The surface this antibody Fv is modelled to cover is a mostly helical face of the Drosophila protein GH19277, together with an adjoining loop. Every structure and binding effect described here is computed, not measured.

Target sequence: MSDPRIRYLKKLTNTVLFLLNRQQFHMHQIDVEQDRLKASINRSEANHKKLEHMNLIREYQLLLTECSSQLDKQQKKLYKYLEMHPDLEDVKLYQQADSDSKDSLSTA

Starting Fv: VH: QVQLVQSGAEVKKPGASVKVSCKAFGYTFTLSLIHWVRQAPGQGLEWVGWIIFIKGITNYAQKFQGRVTMTRDTSISTAYMELSRLRSDDTAVYYCARSRLLLPHLDIWGQGTMVTVSS VL: DIQMTQSPSSVSASVGDRVTIACRASESVSNKLNWYQQRPGKAPQLLIYAASTLQSGVPSRFSGSGSGTDFTLTINSLQPEDFATYYCQQDVYLLATFGGGTKLEIK

Binder residues are marked HC or LC for heavy or light chain, and numbered sequentially along each chain.

## Round 1: HC Thr28→Glu

HC Thr28 lies in CDR-H1, and its partners are unknown because the starting Fv cannot be placed reliably on the target. When Thr28→Glu is applied, predicted binding should persist about unchanged. The placement stays uncertain, and the starting design remains the current lead.

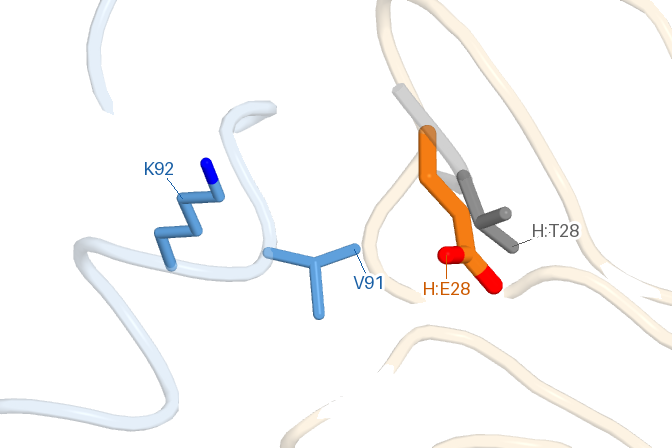
HC Thr28→Glu near target Val91 and Lys92, with the old side chain gray, the new one orange and target residues blue. The close-ups each come from a single predicted structure, whose polar contacts are dashed; the text goes by what most predictions agree on, which may be fewer bonds.

## Round 2: HC Ile54→Arg

HC Ile54, in CDR-H2, likewise has no assignable contacts. In summary, Ile54→Arg is a predicted setback, and is dropped. With neither version convincingly docked, the structures offer no reason.

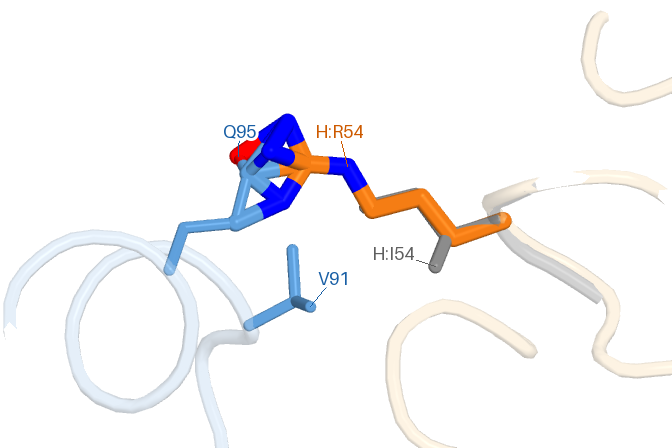
HC Ile54→Arg with target Val91 and Gln95, the old binder superposed on the new pose.

## Round 3: LC Tyr93→Asp

This mutation trades a CDR-L3 aromatic ring, its partners still undefined, for a short acid. Given Tyr93→Asp, we would expect diminished binding. The binding mode remains unresolved, so the cause is unclear; tyrosine stays.

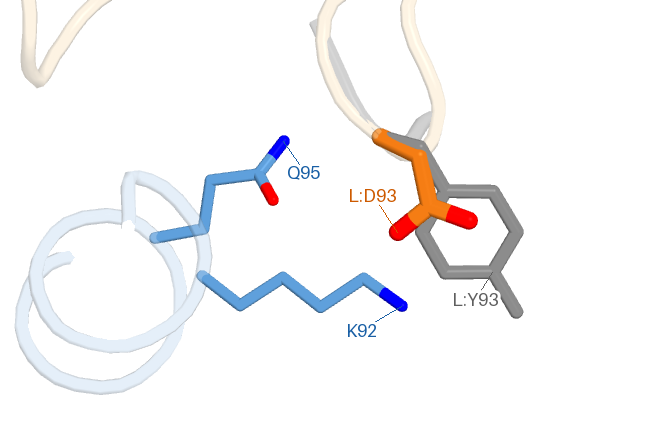
LC Tyr93→Asp with target Lys92 and Gln95, the old binder superposed on the new pose.

## Round 4: LC Leu94→Asn

Next door, LC Leu94, also without trustworthy contacts, becomes an amide of similar size. It would seem that Leu94→Asn leaves predicted affinity higher, and this variant becomes the current lead. The Fv now takes a definite position, with LC Asn94 against target Leu20. An amide can hydrogen-bond where leucine cannot, which may suit a patch that also holds target Gln23.

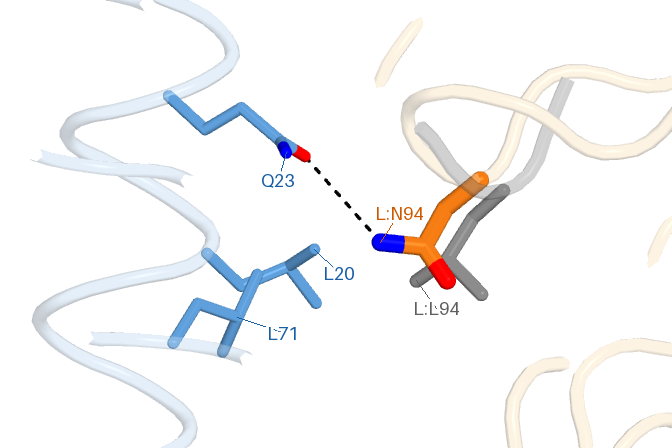
LC Leu94→Asn with target Leu20, Gln23 and Leu71.

## Round 5: HC Phe53→Leu

HC Phe53, in CDR-H2, makes no persistent contact with the target. When Phe53→Leu is applied, the modelled interaction should weaken, so phenylalanine is retained. The variant loses its defined placement. Direct contacts do not explain this, though the ring might support the loop's shape.

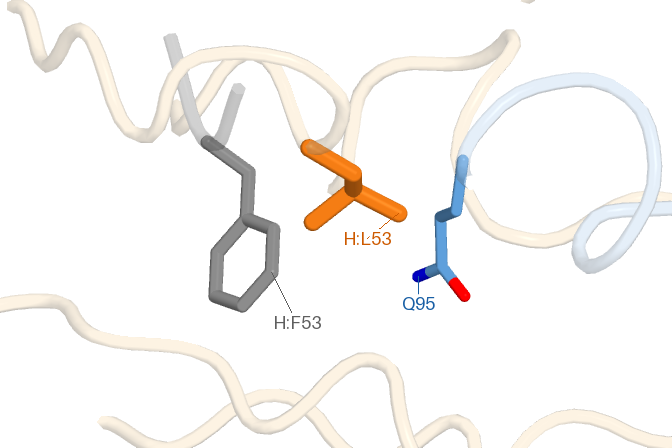
HC Phe53→Leu with target Gln95.

## Round 6: HC Arg100→Phe

HC Arg100, in CDR-H3, forms a salt bridge with target Glu89. The computed verdict on Arg100→Phe is a neutral change, and arginine stays. The ring finds no lasting partner and the Fv shifts: HC Tyr27 meets target Val91, while HC Leu102 replaces HC Leu101 against target Leu17. The new packing may offset the lost salt bridge.

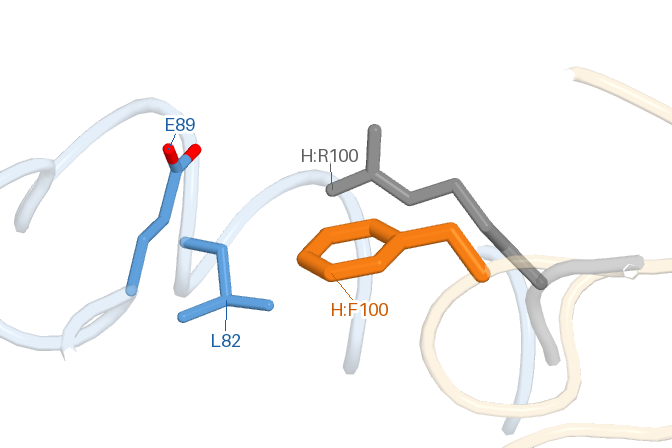
HC Arg100→Phe with target Leu82 and Glu89.

## Round 7: HC Leu102→Gly

HC Leu102, also in CDR-H3, rests against target Leu78 and Tyr79. Given Leu102→Gly, we would expect greatly improved binding, and the mutation joins the current lead. Glycine only grazes target Gln75, Leu78 and Tyr79, but contacts appear elsewhere: HC Leu31 with target Leu9, HC Ile54 with target Leu93, and HC Lys55 with target Tyr94. Perhaps the leucine held the other loops away, or glycine allows a better-fitting backbone turn.

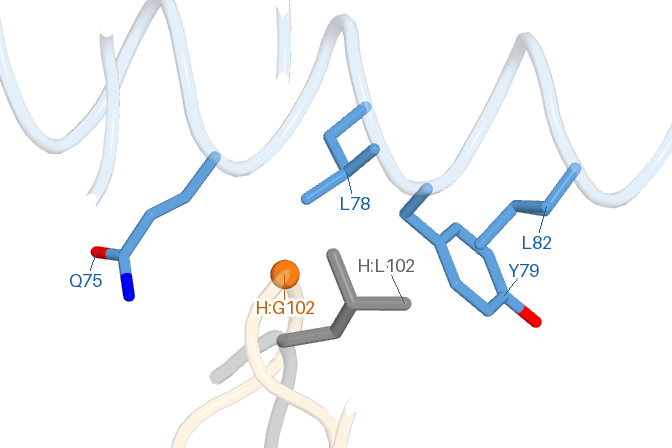
HC Leu102→Gly with target Gln75, Leu78, Tyr79 and Leu82.

## Round 8: HC Ile54→Leu

HC Ile54 now leans on target Leu93 and Tyr94. It would seem that Ile54→Leu leaves computed affinity about where it was, so the current lead stands. Leucine keeps only target Tyr94, and the contacts of HC Leu31 with target Leu9 and HC Lys55 with target Tyr94 lapse. A similar hydrophobic side chain apparently serves despite these losses.

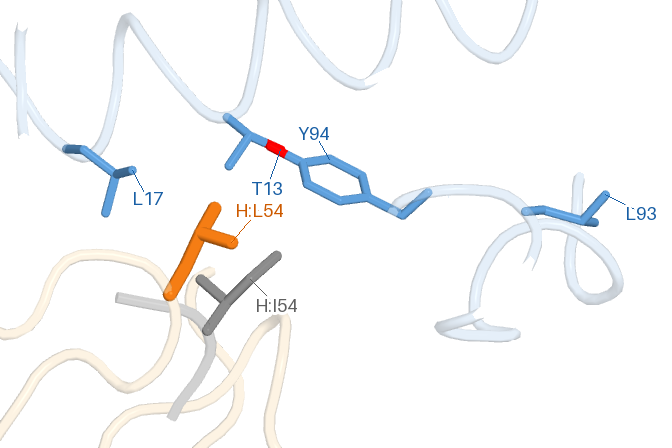
HC Ile54→Leu with target Thr13, Leu17, Leu93 and Tyr94.

## Round 9: HC Lys55→Leu

HC Lys55, in CDR-H2, lies along target Leu17 and Tyr94. When Lys55→Leu is applied, predicted binding should weaken sharply, and lysine is kept. The variant cannot be docked with confidence. Lysine offers a greasy stem with a charged tip, and that tip may suit the nearby acidic stretch of the target.

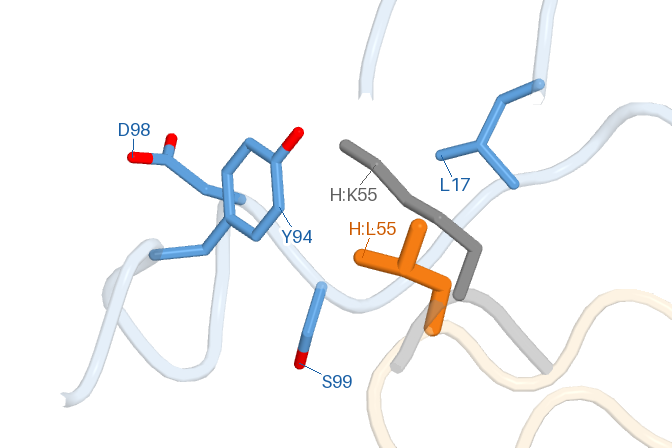
HC Lys55→Leu with target Leu17, Tyr94, Asp98 and Ser99, the variant superposed on the earlier pose.

## Round 10: HC Ile54→Gly

Here HC Ile54 loses the side chain that touches target Leu93 and Tyr94. In short, Ile54→Gly is a modelled setback, and is not carried forward. Glycine holds no steady contact. Since leucine is tolerated while glycine and, in the starting design, arginine are not, the position probably needs hydrophobic bulk.

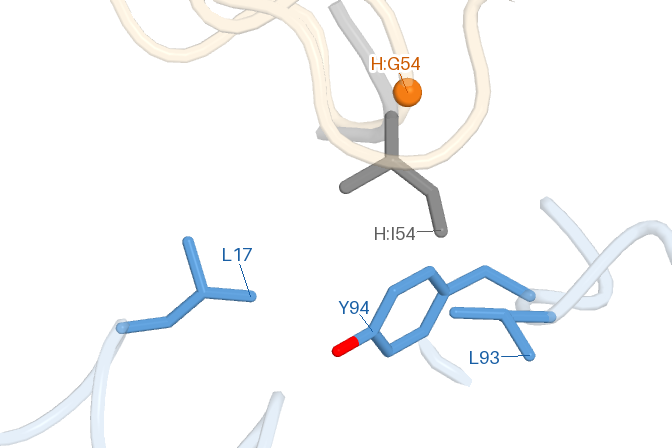
HC Ile54→Gly with target Leu17, Leu93 and Tyr94.

## Round 11: HC Thr28→His

In the current lead, HC Thr28 sits against target Asp90 and hydrogen-bonds to it. Given Thr28→His, we would expect essentially unaltered binding, so threonine remains. Histidine still touches target Asp90 but without the hydrogen bond, and HC Ile54 parts from target Leu93. With glutamate also neutral earlier, this position seems permissive.

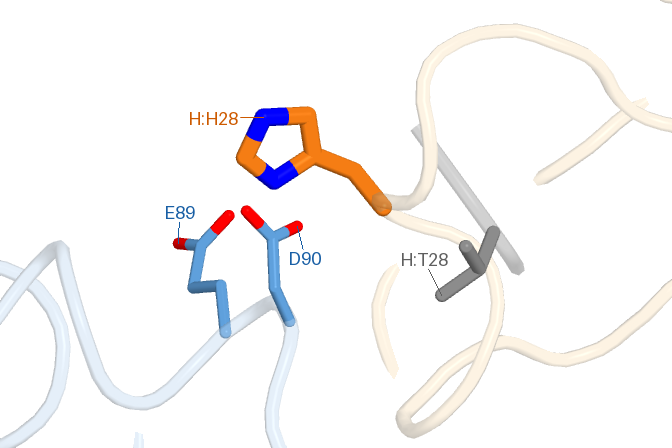
HC Thr28→His with target Glu89 and Asp90.

## Round 12: HC Ile52→Ser

HC Ile52, in CDR-H2, presses against target Leu17. Ile52→Ser would seem to leave predicted affinity higher, and it enters the current lead. Serine merely brushes that leucine, but HC Ile57 now reaches it and HC Trp50 meets target Leu20. Meanwhile HC Lys55 leaves target Tyr94, and HC Leu101 leaves target Val16. The smaller residue plausibly lets its neighbours settle onto the helix.

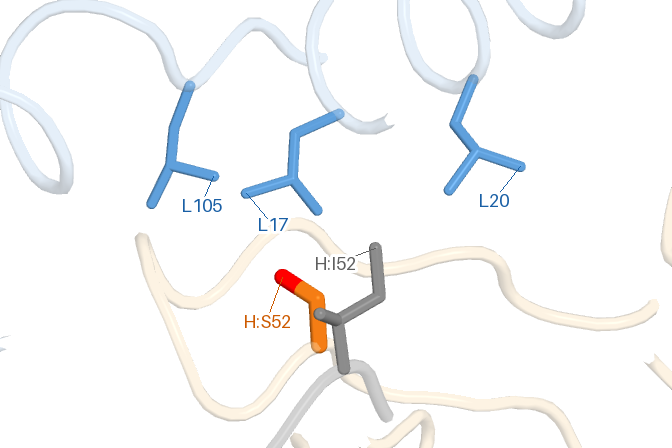
HC Ile52→Ser with target Leu17, Leu20 and Leu105.

## Round 13: HC Lys55→Leu alongside HC Ser52

The mutation from round 9 returns, with HC Lys55 now touching only target Leu17. The prediction for Lys55→Leu is a setback, milder than before, and lysine stays. Leucine contacts target Leu17 and Leu105, so packing does not explain the loss. Both rounds fit a role for the charged tip, although no salt bridge is seen.

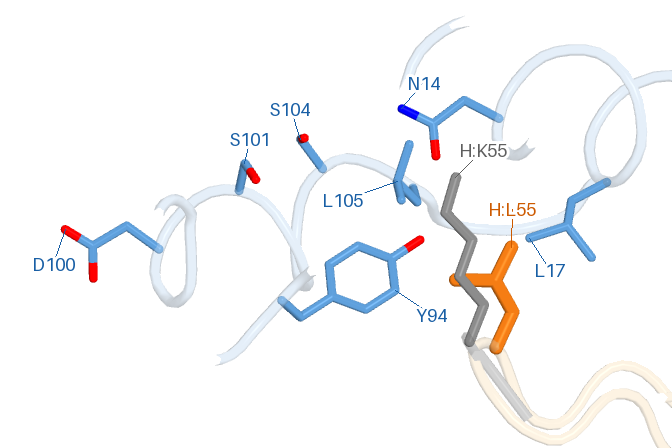
HC Lys55→Leu with target Asn14, Leu17, Tyr94, Asp100, Ser101, Ser104 and Leu105.

## Round 14: HC Leu33→Tyr

HC Leu33, in CDR-H1, makes only glancing contact with target Leu20. When Leu33→Tyr is applied, modelled binding should weaken severely, and the current lead is unchanged. No dependable placement survives, possibly because the larger ring has no room between the loops and the helix.

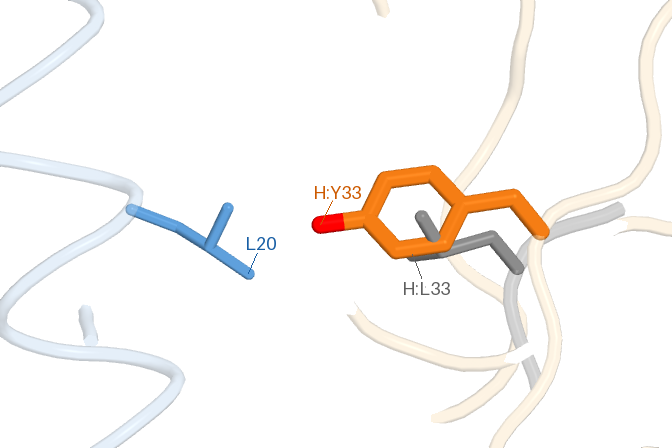
HC Leu33→Tyr with target Leu20.

## Round 15: HC Leu103→Pro

HC Leu103, in CDR-H3, lies against target Tyr79. Given Leu103→Pro, we would expect greatly diminished binding, so leucine is retained. Proline touches the same tyrosine, leaving the contacts uninformative. Its constrained backbone may distort the loop.

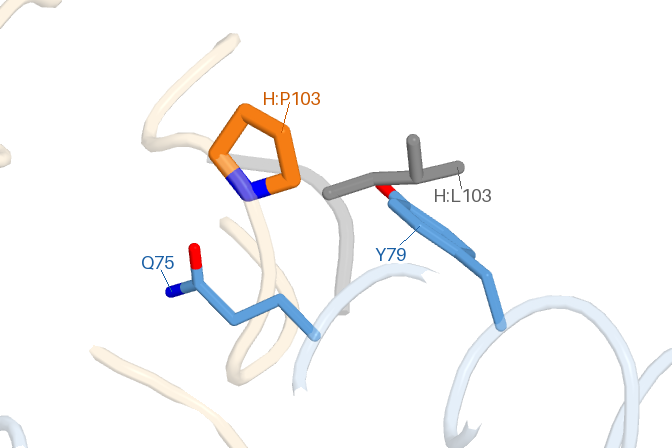
HC Leu103→Pro with target Gln75 and Tyr79.

## Round 16: HC Leu101→Val

HC Leu101, in CDR-H3, spans target Leu17 and Leu78 while its backbone hydrogen-bonds to target Gln75. It would seem that Leu101→Val leaves computed affinity far lower, and it is dropped. Valine touches target Val16 instead, and the Fv shifts, taking HC Leu31 off target Leu9 and Leu82, and HC Ile57 off target Leu17. The shorter, β-branched side chain probably cannot bridge the helices.

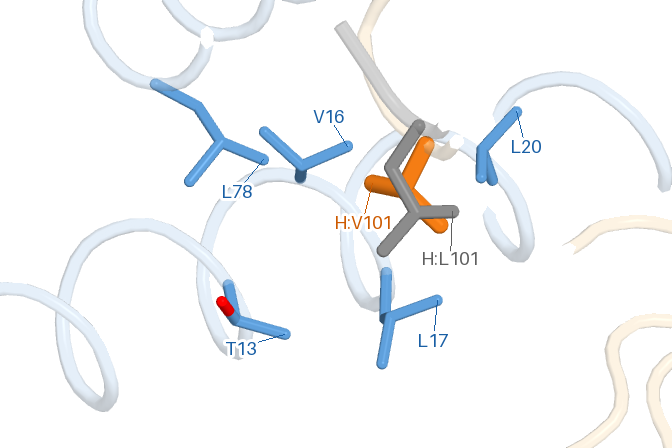
HC Leu101→Val with target Thr13, Val16, Leu17, Leu20 and Leu78.

## The resulting design

The best design carries LC Leu94→Asn, HC Leu102→Gly and HC Ile52→Ser. It is predicted to bind far better than the start, with moderate confidence in the modelled interface.

Final Fv: VH: QVQLVQSGAEVKKPGASVKVSCKAFGYTFTLSLIHWVRQAPGQGLEWVGWISFIKGITNYAQKFQGRVTMTRDTSISTAYMELSRLRSDDTAVYYCARSRLGLPHLDIWGQGTMVTVSS VL: DIQMTQSPSSVSASVGDRVTIACRASESVSNKLNWYQQRPGKAPQLLIYAASTLQSGVPSRFSGSGSGTDFTLTINSLQPEDFATYYCQQDVYNLATFGGGTKLEIK

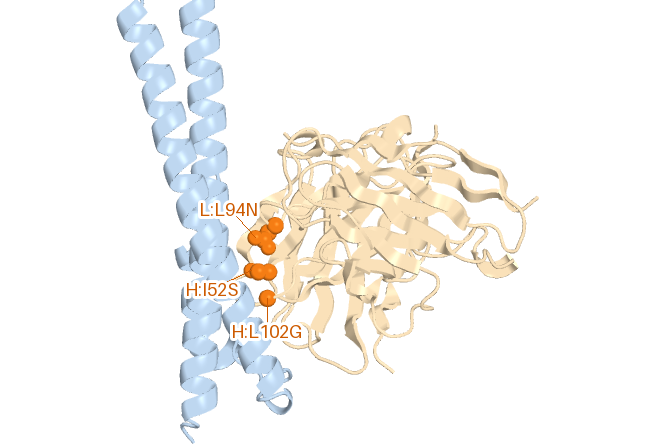
The whole final complex, target pale blue and binder pale orange, with side chains that differ from the start as orange spheres.

## What this target wants

The predictions favor hydrophobic cover for the target's exposed helical leucines. HC Leu101 bridges target Leu17 and Leu78, and HC Leu103 meets target Tyr79. Around target Leu17 gather HC Ile57, an aliphatic residue at HC 54 and lysine at HC 55. HC Leu31 covers target Leu9, Thr13 and Leu82, and HC Trp50 covers target Leu20, though neither is varied here.

The light chain supplies more polar chemistry. LC Asn94 hydrogen-bonds to target Gln23 and Gln75, LC Tyr93 lies across target Gln23, Met27, Leu64 and Ser68, and LC Lys32 pairs with target Asp72. At the target's Glu89 and Asp90, HC Arg100 and HC Thr28 appear more negotiable.

Small residues are favored at HC 52 and HC 102, probably because they let other side chains reach the surface. The predictions argue against tyrosine at HC 33, leucine at HC 53 or HC 55, glycine or arginine at HC 54, valine at HC 101, proline at HC 103 and aspartate at LC 93.